# Designing a minibinder against a GreA/GreB C-terminal domain protein

The target is a bacterial transcription elongation factor GreA/GreB C-terminal domain-containing protein.

Target sequence: MPSVDVQKEGGIMSFYFLREDFGKLNAQIAEINARIKQIGKEMGASCQEGAETFHDNFAYEDGERQQQMWSVLLRELMEINNNAAIIDAAASADRVDIGSCVTICDVRTGEEKKLRIGSYRVFENHGTVSYNAPLGRMLLGAKEGEVVVGEIAGKEKKFEILSID

Starting binder: NNISEIEIFEYVRDVLPNQNPSEIVEIFELVIDYVQSVEVLPDEDPEDILEDLAKEFPGKSPEEIIKFLEELN

In silico complex, binder last:
Amino acid sequence: MPSVDVQKEGGIMSFYFLREDFGKLNAQIAEINARIKQIGKEMGASCQEGAETFHDNFAYEDGERQQQMWSVLLRELMEINNNAAIIDAAASADRVDIGSCVTICDVRTGEEKKLRIGSYRVFENHGTVSYNAPLGRMLLGAKEGEVVVGEIAGKEKKFEILSID
Amino acid sequence: NNISEIEIFEYVRDVLPNQNPSEIVEIFELVIDYVQSVEVLPDEDPEDILEDLAKEFPGKSPEEIIKFLEELN
Repeated sequence: MPSVDVQKEGGIMSFYFLREDFGKLNAQIAEINARIKQIGKEMGASCQEGAETFHDNFAYEDGERQQQMWSVLLRELMEINNNAAIIDAAASADRVDIGSCVTICDVRTGEEKKLRIGSYRVFENHGTVSYNAPLGRMLLGAKEGEVVVGEIAGKEKKFEILSID
Repeated sequence: NNISEIEIFEYVRDVLPNQNPSEIVEIFELVIDYVQSVEVLPDEDPEDILEDLAKEFPGKSPEEIIKFLEELN
């Protein structure tokens, strides 16, 4: 595990979610369930067309493989859902926390970027990075004016925290 | 400039044709962490990030790919 402690307390792991992001997790689970169901319908149709060629067997076997892959992913997301702890964004902006909107400046290039520290999983949200992702872990807990140093993609990165909203 | 979690999963599945679903999902989750960190940086396109990562996969076992990705994260 990264530096963020996800260790169990009393045998329970918690994955932190802002309320709005928890809704997105449930939506993703529903979409994957629908994909698994659709694959099952396609497999059923393949069997009903008759088995006079080996092509029908390949299509059915491919459907089984696809269902297995989606089912493993579904199980992982359901585990996250079952162990999620819903939190509110911090009221104070003294330090970067889950839900903070942060403006950072790449010290080497001078380029500024505005981003939000998001939940354990981030889906289709521009400019949001999970608190558990490398950049999120790097920024979490930093103060306004602090320069954080870390490694992303094997490259050293230095960011100044310009503001925390 | 955004790519969905489903799209990334499909890409990882397609570039790794081996048949072990649990390894594919584990690799996918590491790829998600990496892509999310890099795509918020200036000058990064998530599709280009995925293509560059995929260049490192040929010739590696799933275990080697996992270790490689863990070192990036």

None of these binders was made or tested, so every structure and binding outcome is a prediction.

1. We begin with E10D, I24L, S37Y and V40Q. Binder E10 pairs with target R35 and touches W70, I24 grazes target M69, S37 meets target P134 and the L135 backbone, and V40 rests on target L115 and L135. Against the starting design, predicted binding is far looser. No reliable pose emerges; a shortened acid and a polar group among leucines are plausible suspects.

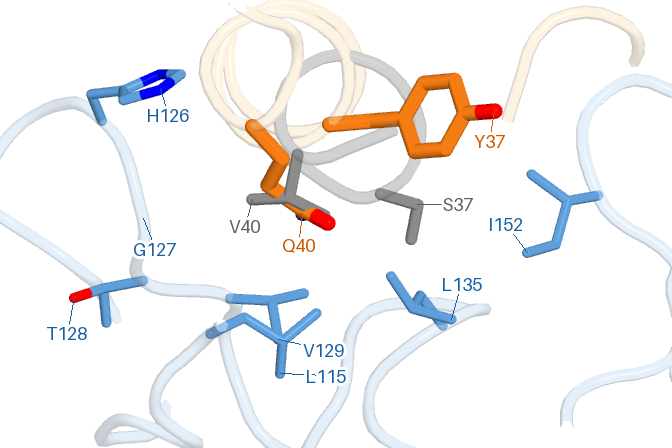
V40Q and S37Y near target L115, L135 and I152, with old side chains gray, new ones orange and target residues blue. In every panel, a dashed line is a polar contact in that particular model; a bond that most other predictions lack is treated as absent in the text.

2. Next come I6K and Y34F. I6 lies against target Q28, I32 and W70, and Y34 against target A153. Predicted affinity is lower than the running best's. F34 keeps its contact, but K6 finds no steady partner and binder E10 loses its salt bridge. Lysine probably suits this largely nonpolar patch poorly, especially with target R35 nearby.

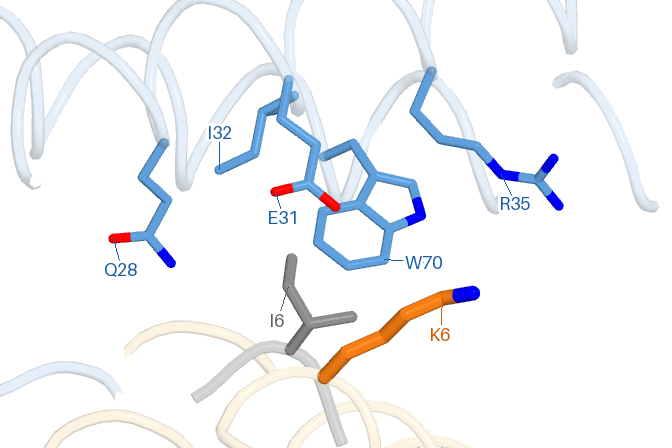
I6K beside target Q28, I32, R35 and W70.

3. This step combines F9M, P21V and F28I. F9 covers target M69, W70 and L73, P21 meets target Q68 and M69, and F28 touches target L73. The modelled variant grips less tightly. V21 adds target V72, but M9 loses M69 and I28 loses L73, suggesting that the two rings fill this surface better.

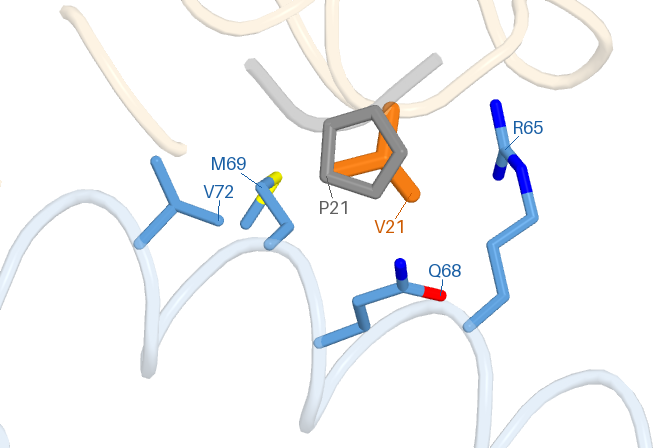
P21V near target Q68, M69 and V72.

4. Now take F9L, Y34R, D43Y and L72I. F9 sits on its hydrophobic patch, binder Y34 and L72 both touch target A153, and D43 has no steady partner. The computed verdict is a severely impaired binder. Without a dependable pose, the contacts cannot tell us why.

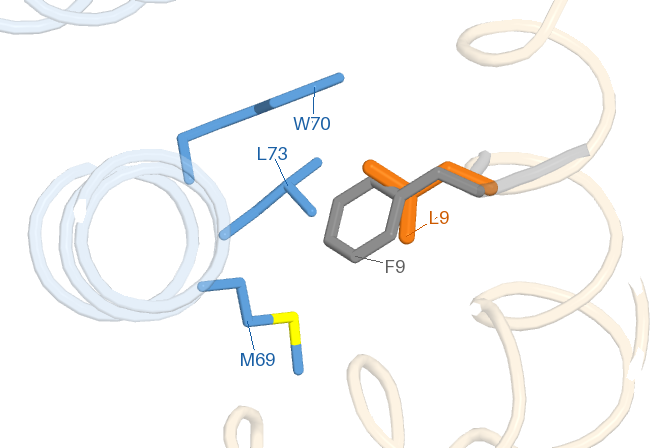
F9L laid onto the earlier pose, by target M69, W70 and L73.

5. Here the substitutions are Q19A and S37Y. Q19 brushes target R65, while S37 touches target P134 and hydrogen-bonds to the L135 backbone. Predicted affinity stays about the same, and the starting design remains the running best. A19 still brushes R65, and Y37 trades serine's contacts for target I152, perhaps an even exchange. S37Y alone therefore seems unlikely to explain step 1.

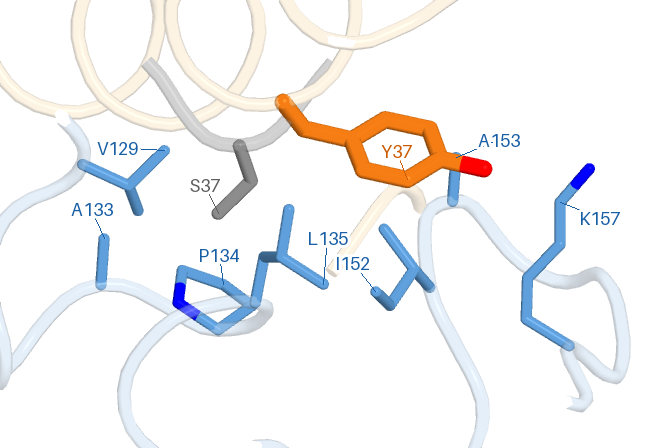
S37Y among target P134, L135 and I152.

6. F9Y and S37V alter the ring on target M69, W70 and L73 and the serine by target P134 and L135. The binding prediction is a loss. Y9 hydrogen-bonds to the M69 backbone in place of packing against that residue, and V37 touches P134 and I152 but lacks serine's hydrogen bond. The binder also loses its contacts with target A153. Burying the new hydroxyl may cost more than it returns.

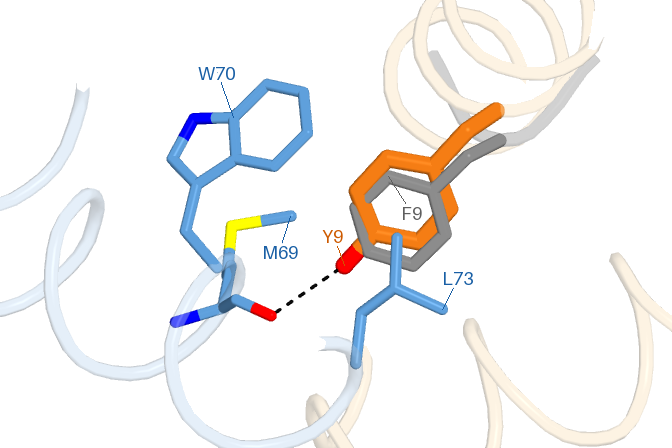
F9Y against target M69, W70 and L73.

7. We turn to I3V, R13I, V25L and E71K. I3 and E71 have no steady partners, R13 hydrogen-bonds to target Q66 and touches M69, and V25 meets target V72, L73 and E76. Together they produce tighter predicted binding and become the running best. I13 touches M69 and W70, its backbone bonding to target R65, and V3's backbone bonds to target N125. L25 keeps valine's partners, while K71 skims target G154. Extending the hydrophobic face at position 13 may help, though no substitution is isolated.

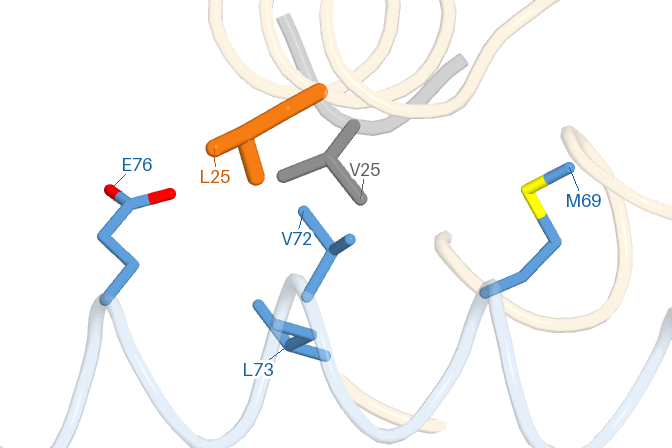
V25L against target V72, L73 and E76.

8. On that design we test N2D, E5L and L25R. N2 contacts target N125 and H126, E5 pairs with target R121, and L25 lies across target V72, L73 and E76. Computed affinity is lower. D2 shifts to target E124, a fellow acid, and L5 swaps its salt bridge for target Q28, L77 and F123. R25 pairs with E76 but abandons V72 and L73, so the new charge pair may not repay the lost packing.

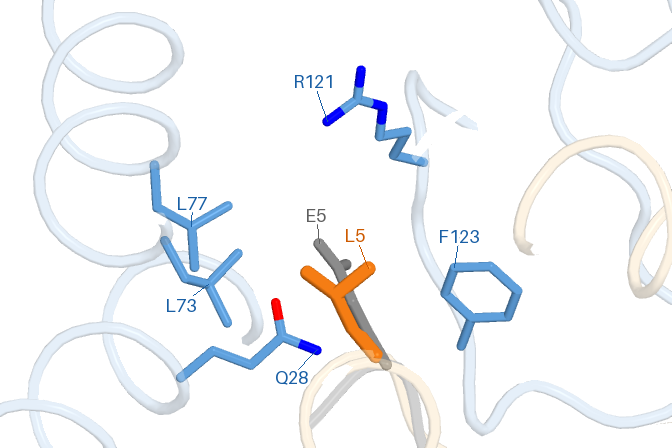
E5L near target Q28, L77, R121 and F123.

9. Consider S4T, P17R, L25M and Y34S. S4 grazes target F123, P17 grazes target R65, L25 meets target V72, L73 and E76, and Y34 touches target A153. This form is predicted to grip far less tightly. M25 keeps its partners, while T4 and S34 have no steady ones. R17 makes a backbone hydrogen bond to R65 but also brings two positive charges together. That repulsion and the lost ring are plausible causes.

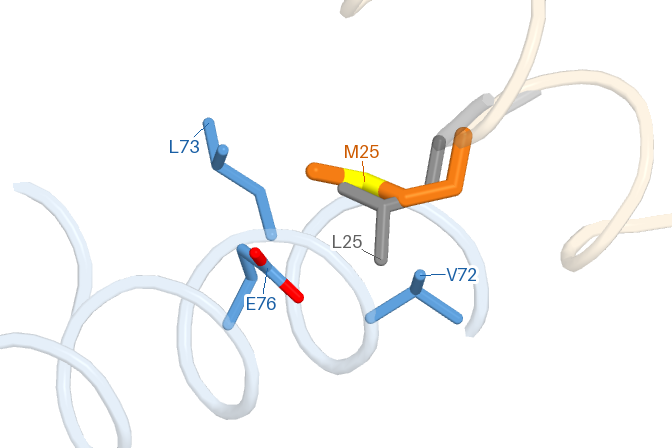
L25M beside target V72, L73 and E76.

10. S4T returns with P42R. S4 only skims target F123, and P42 touches target E111. The modelled verdict is an improved binder, and both are carried forward. T4 still skims F123 and R42 has no steady partner, so their own contacts do not explain it. The effect may be indirect: binder E5, Q36 and V40 regain target Q28, the V122 backbone and L115, respectively.

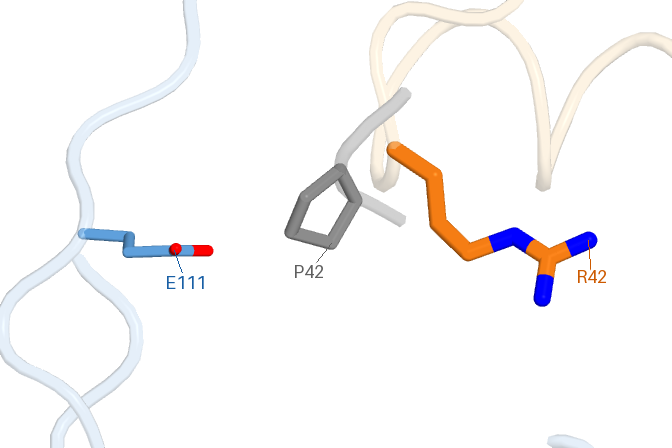
P42R near target E111.

11. Next are F9L and E39K. F9 covers target M69, W70 and L73, and E39 touches and hydrogen-bonds to target H126. Predicted affinity goes down. K39 switches to the backbone of target T128, while L9 loses M69, as methionine did in step 3. Again a smaller side chain seems to underfill this patch, although E39K may contribute.

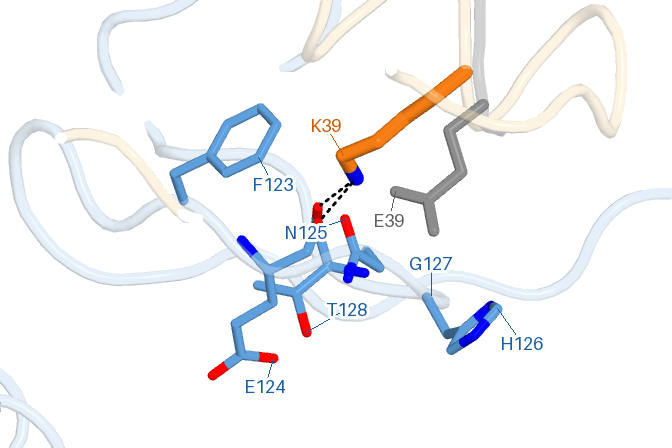
E39K by target H126, G127 and T128.

12. This step makes I6L, N18G and S37L. I6 contacts target Q28, E31, I32, R35 and W70, while N18 and S37 only brush target R65 and I152, respectively. The computed call is a gain, giving a new running best. L6 keeps every partner but R35, G18 has no steady contact, and L37 settles against target L135 and I152. Leucine filling that nonpolar site is the likeliest reason, though it is not tested alone.

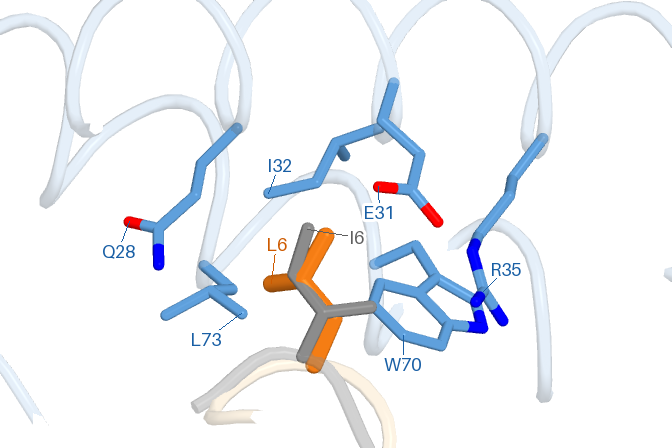
I6L among target Q28, E31, I32 and W70.

13. Now come E10L and L41E. E10 pairs with target R35 and touches W70; L41 rests on target L135 and F159, its backbone bonded to K113. The pair produces looser predicted binding. L10 keeps only W70, and E41 only the backbone bond. Each probably mismatches its site, one removing a useful charge and the other placing a charge among hydrophobic residues.

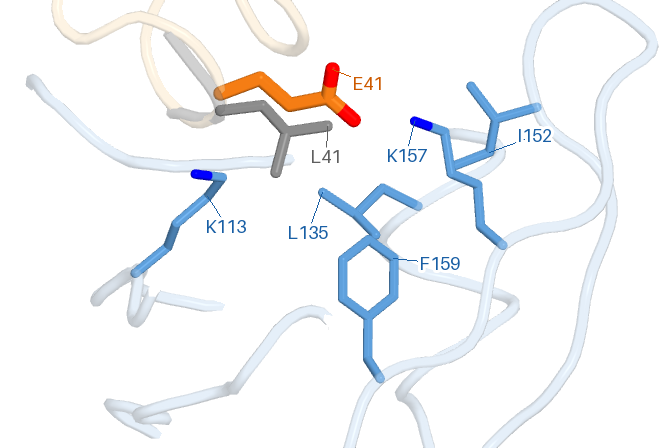
L41E near target K113, L135 and F159.

14. We try E5K, E10Y, L25A and F28P. E5 meets target Q28 and F123, E10 target R35 and W70, L25 target V72, L73 and E76, and F28 target L73. Modelled affinity is far lower, with no trustworthy pose. Two acids near target arginines disappear, a leucine shrinks and proline enters a helix; any of these could be damaging.

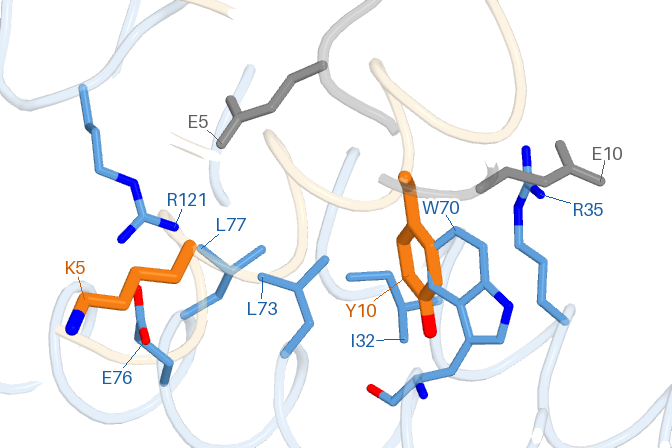
E10Y and E5K laid onto the earlier pose, near target R35, W70 and R121.

15. Take I13V, F28W, L41F and K71Y. I13 contacts target R65, M69 and W70, F28 target L73, and L41 target K113, L135 and F159, while K71 skims target A153 and G154. The variant is expected to grip less tightly. W28 adds target R121, F41 adds target I104 and Y71 still only skims, but V13 keeps just M69. The larger rings may not compensate for that loss, or may themselves disturb the fit.

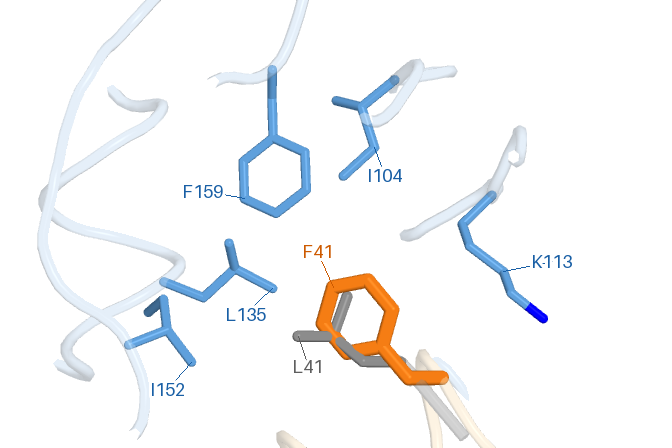
L41F among target I104, K113, L135 and F159.

16. Here we have V3A and D33A. V3's backbone bonds to target N125, and D33 lies against target A133 and P134. The predicted verdict is an impaired binder. Neither alanine holds a steady contact, and binder I8 and I32 lose target F123 while E29 loses target R121. The original residues may help seat their neighbours.

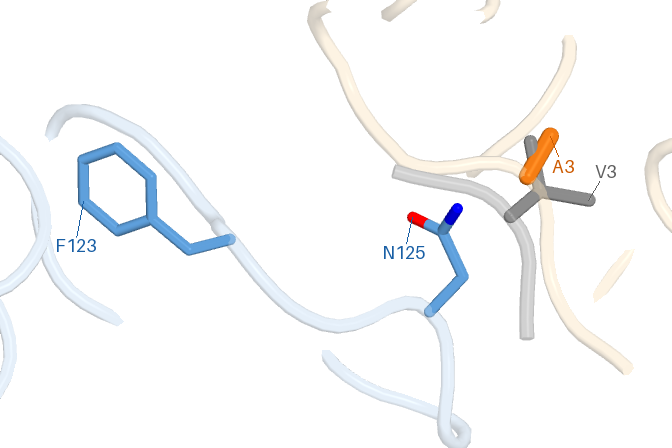
V3A near target F123 and N125.

17. V40F and L41F change adjacent residues. V40 fits against target L115, G127 and V129, and L41 contacts target K113, L135 and F159. Computed affinity goes down. F40 reaches K113, L115 and L135, and F41 touches L135, I152 and F159, but binder V3, E5 and I8 lose contacts. The added bulk may shift the whole binder.

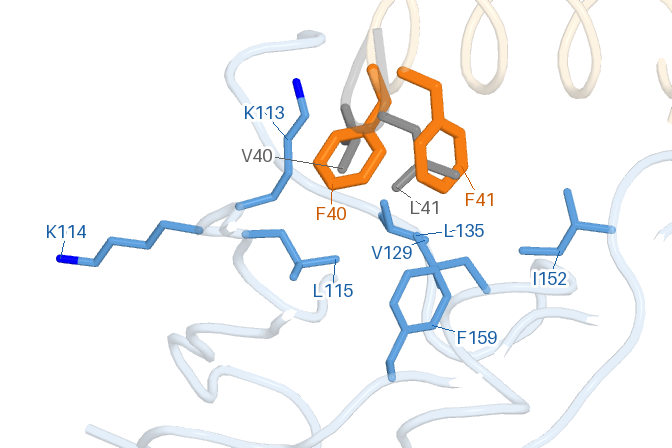
V40F and L41F by target K113, L115, L135 and F159.

18. We next combine N2D, E5R, L6F and L37M. N2 brushes target N125 and H126, E5 meets target Q28 and F123, L6 target Q28, E31, I32 and W70, and L37 target L135 and I152. The binding prediction is a loss. D2 bonds to H126 and F6 keeps leucine's partners, but M37 loses L135. R5 loses the Q28 hydrogen bond and lies against target R121, probably an unfavorable meeting of like charges.

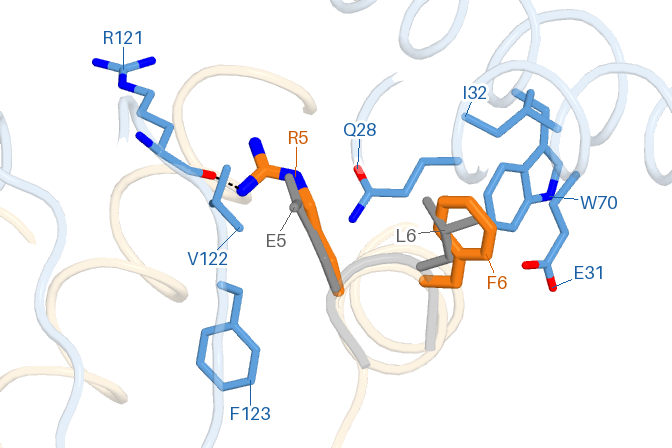
L6F and E5R near target Q28, W70, R121 and F123.

19. L6F appears again, with E29S and V35N. L6 occupies the site by target I32 and W70, E29 pairs with target R121, and V35 touches target F123. Predicted binding is far looser, and no reliable pose forms. Since F6 keeps its contacts in step 18, suspicion falls more on the lost salt bridge and the polar asparagine beside F123.

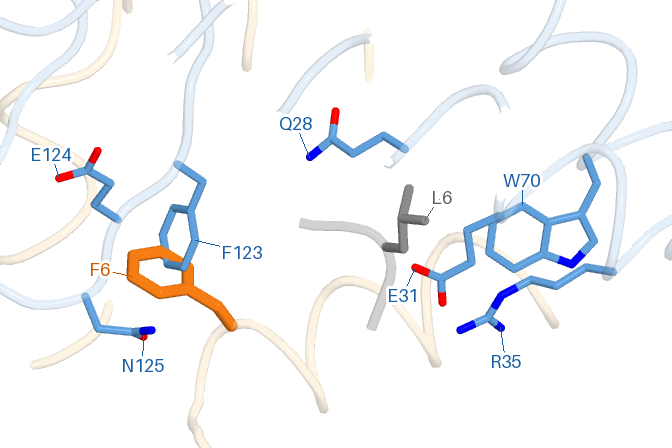
L6F laid onto the earlier pose, near target Q28, E31 and W70.

The best design overall comes from step 12 and carries I3V, S4T, I6L, R13I, N18G, V25L, S37L, P42R and E71K. It is predicted to bind far better than the start, with a confidently modelled interface.

Final binder: NNVTELEIFEYVIDVLPGQNPSEILEIFELVIDYVQLVEVLRDEDPEDILEDLAKEFPGKSPEEIIKFLEKLN

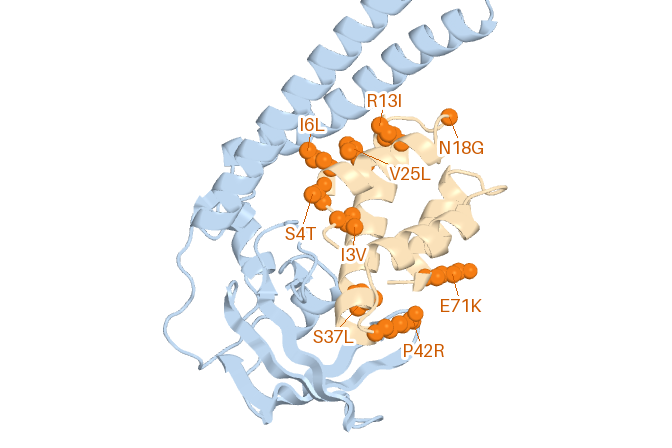
The final complex, with the target pale blue, the binder pale orange and side chains that differ from the start as orange spheres.

Because substitutions come in groups, preferences at single positions remain inferences. The predictions favor a hydrophobic face of binder L6, F9, I13, P21, L25 and F28 over the target's helices, around I32, M69, W70, V72 and L73, with phenylalanine retained at 9 and 28. They also favor medium aliphatic residues at binder 37, 40 and 41 against target L115, V129, L135, I152 and F159, and nonpolar I8, I32 and V35 around target F123.

The favored polar anchors are binder E10 with target R35, E29 with target R121, E5 with target Q28, and Q36 with target S130 and the V122 backbone. The predictions disfavor charges at binder 6, 25 or 41, arginine next to target R65 or R121, paired phenylalanines at 40 and 41, trimming contact residues to alanine, and proline in the middle of a binding helix.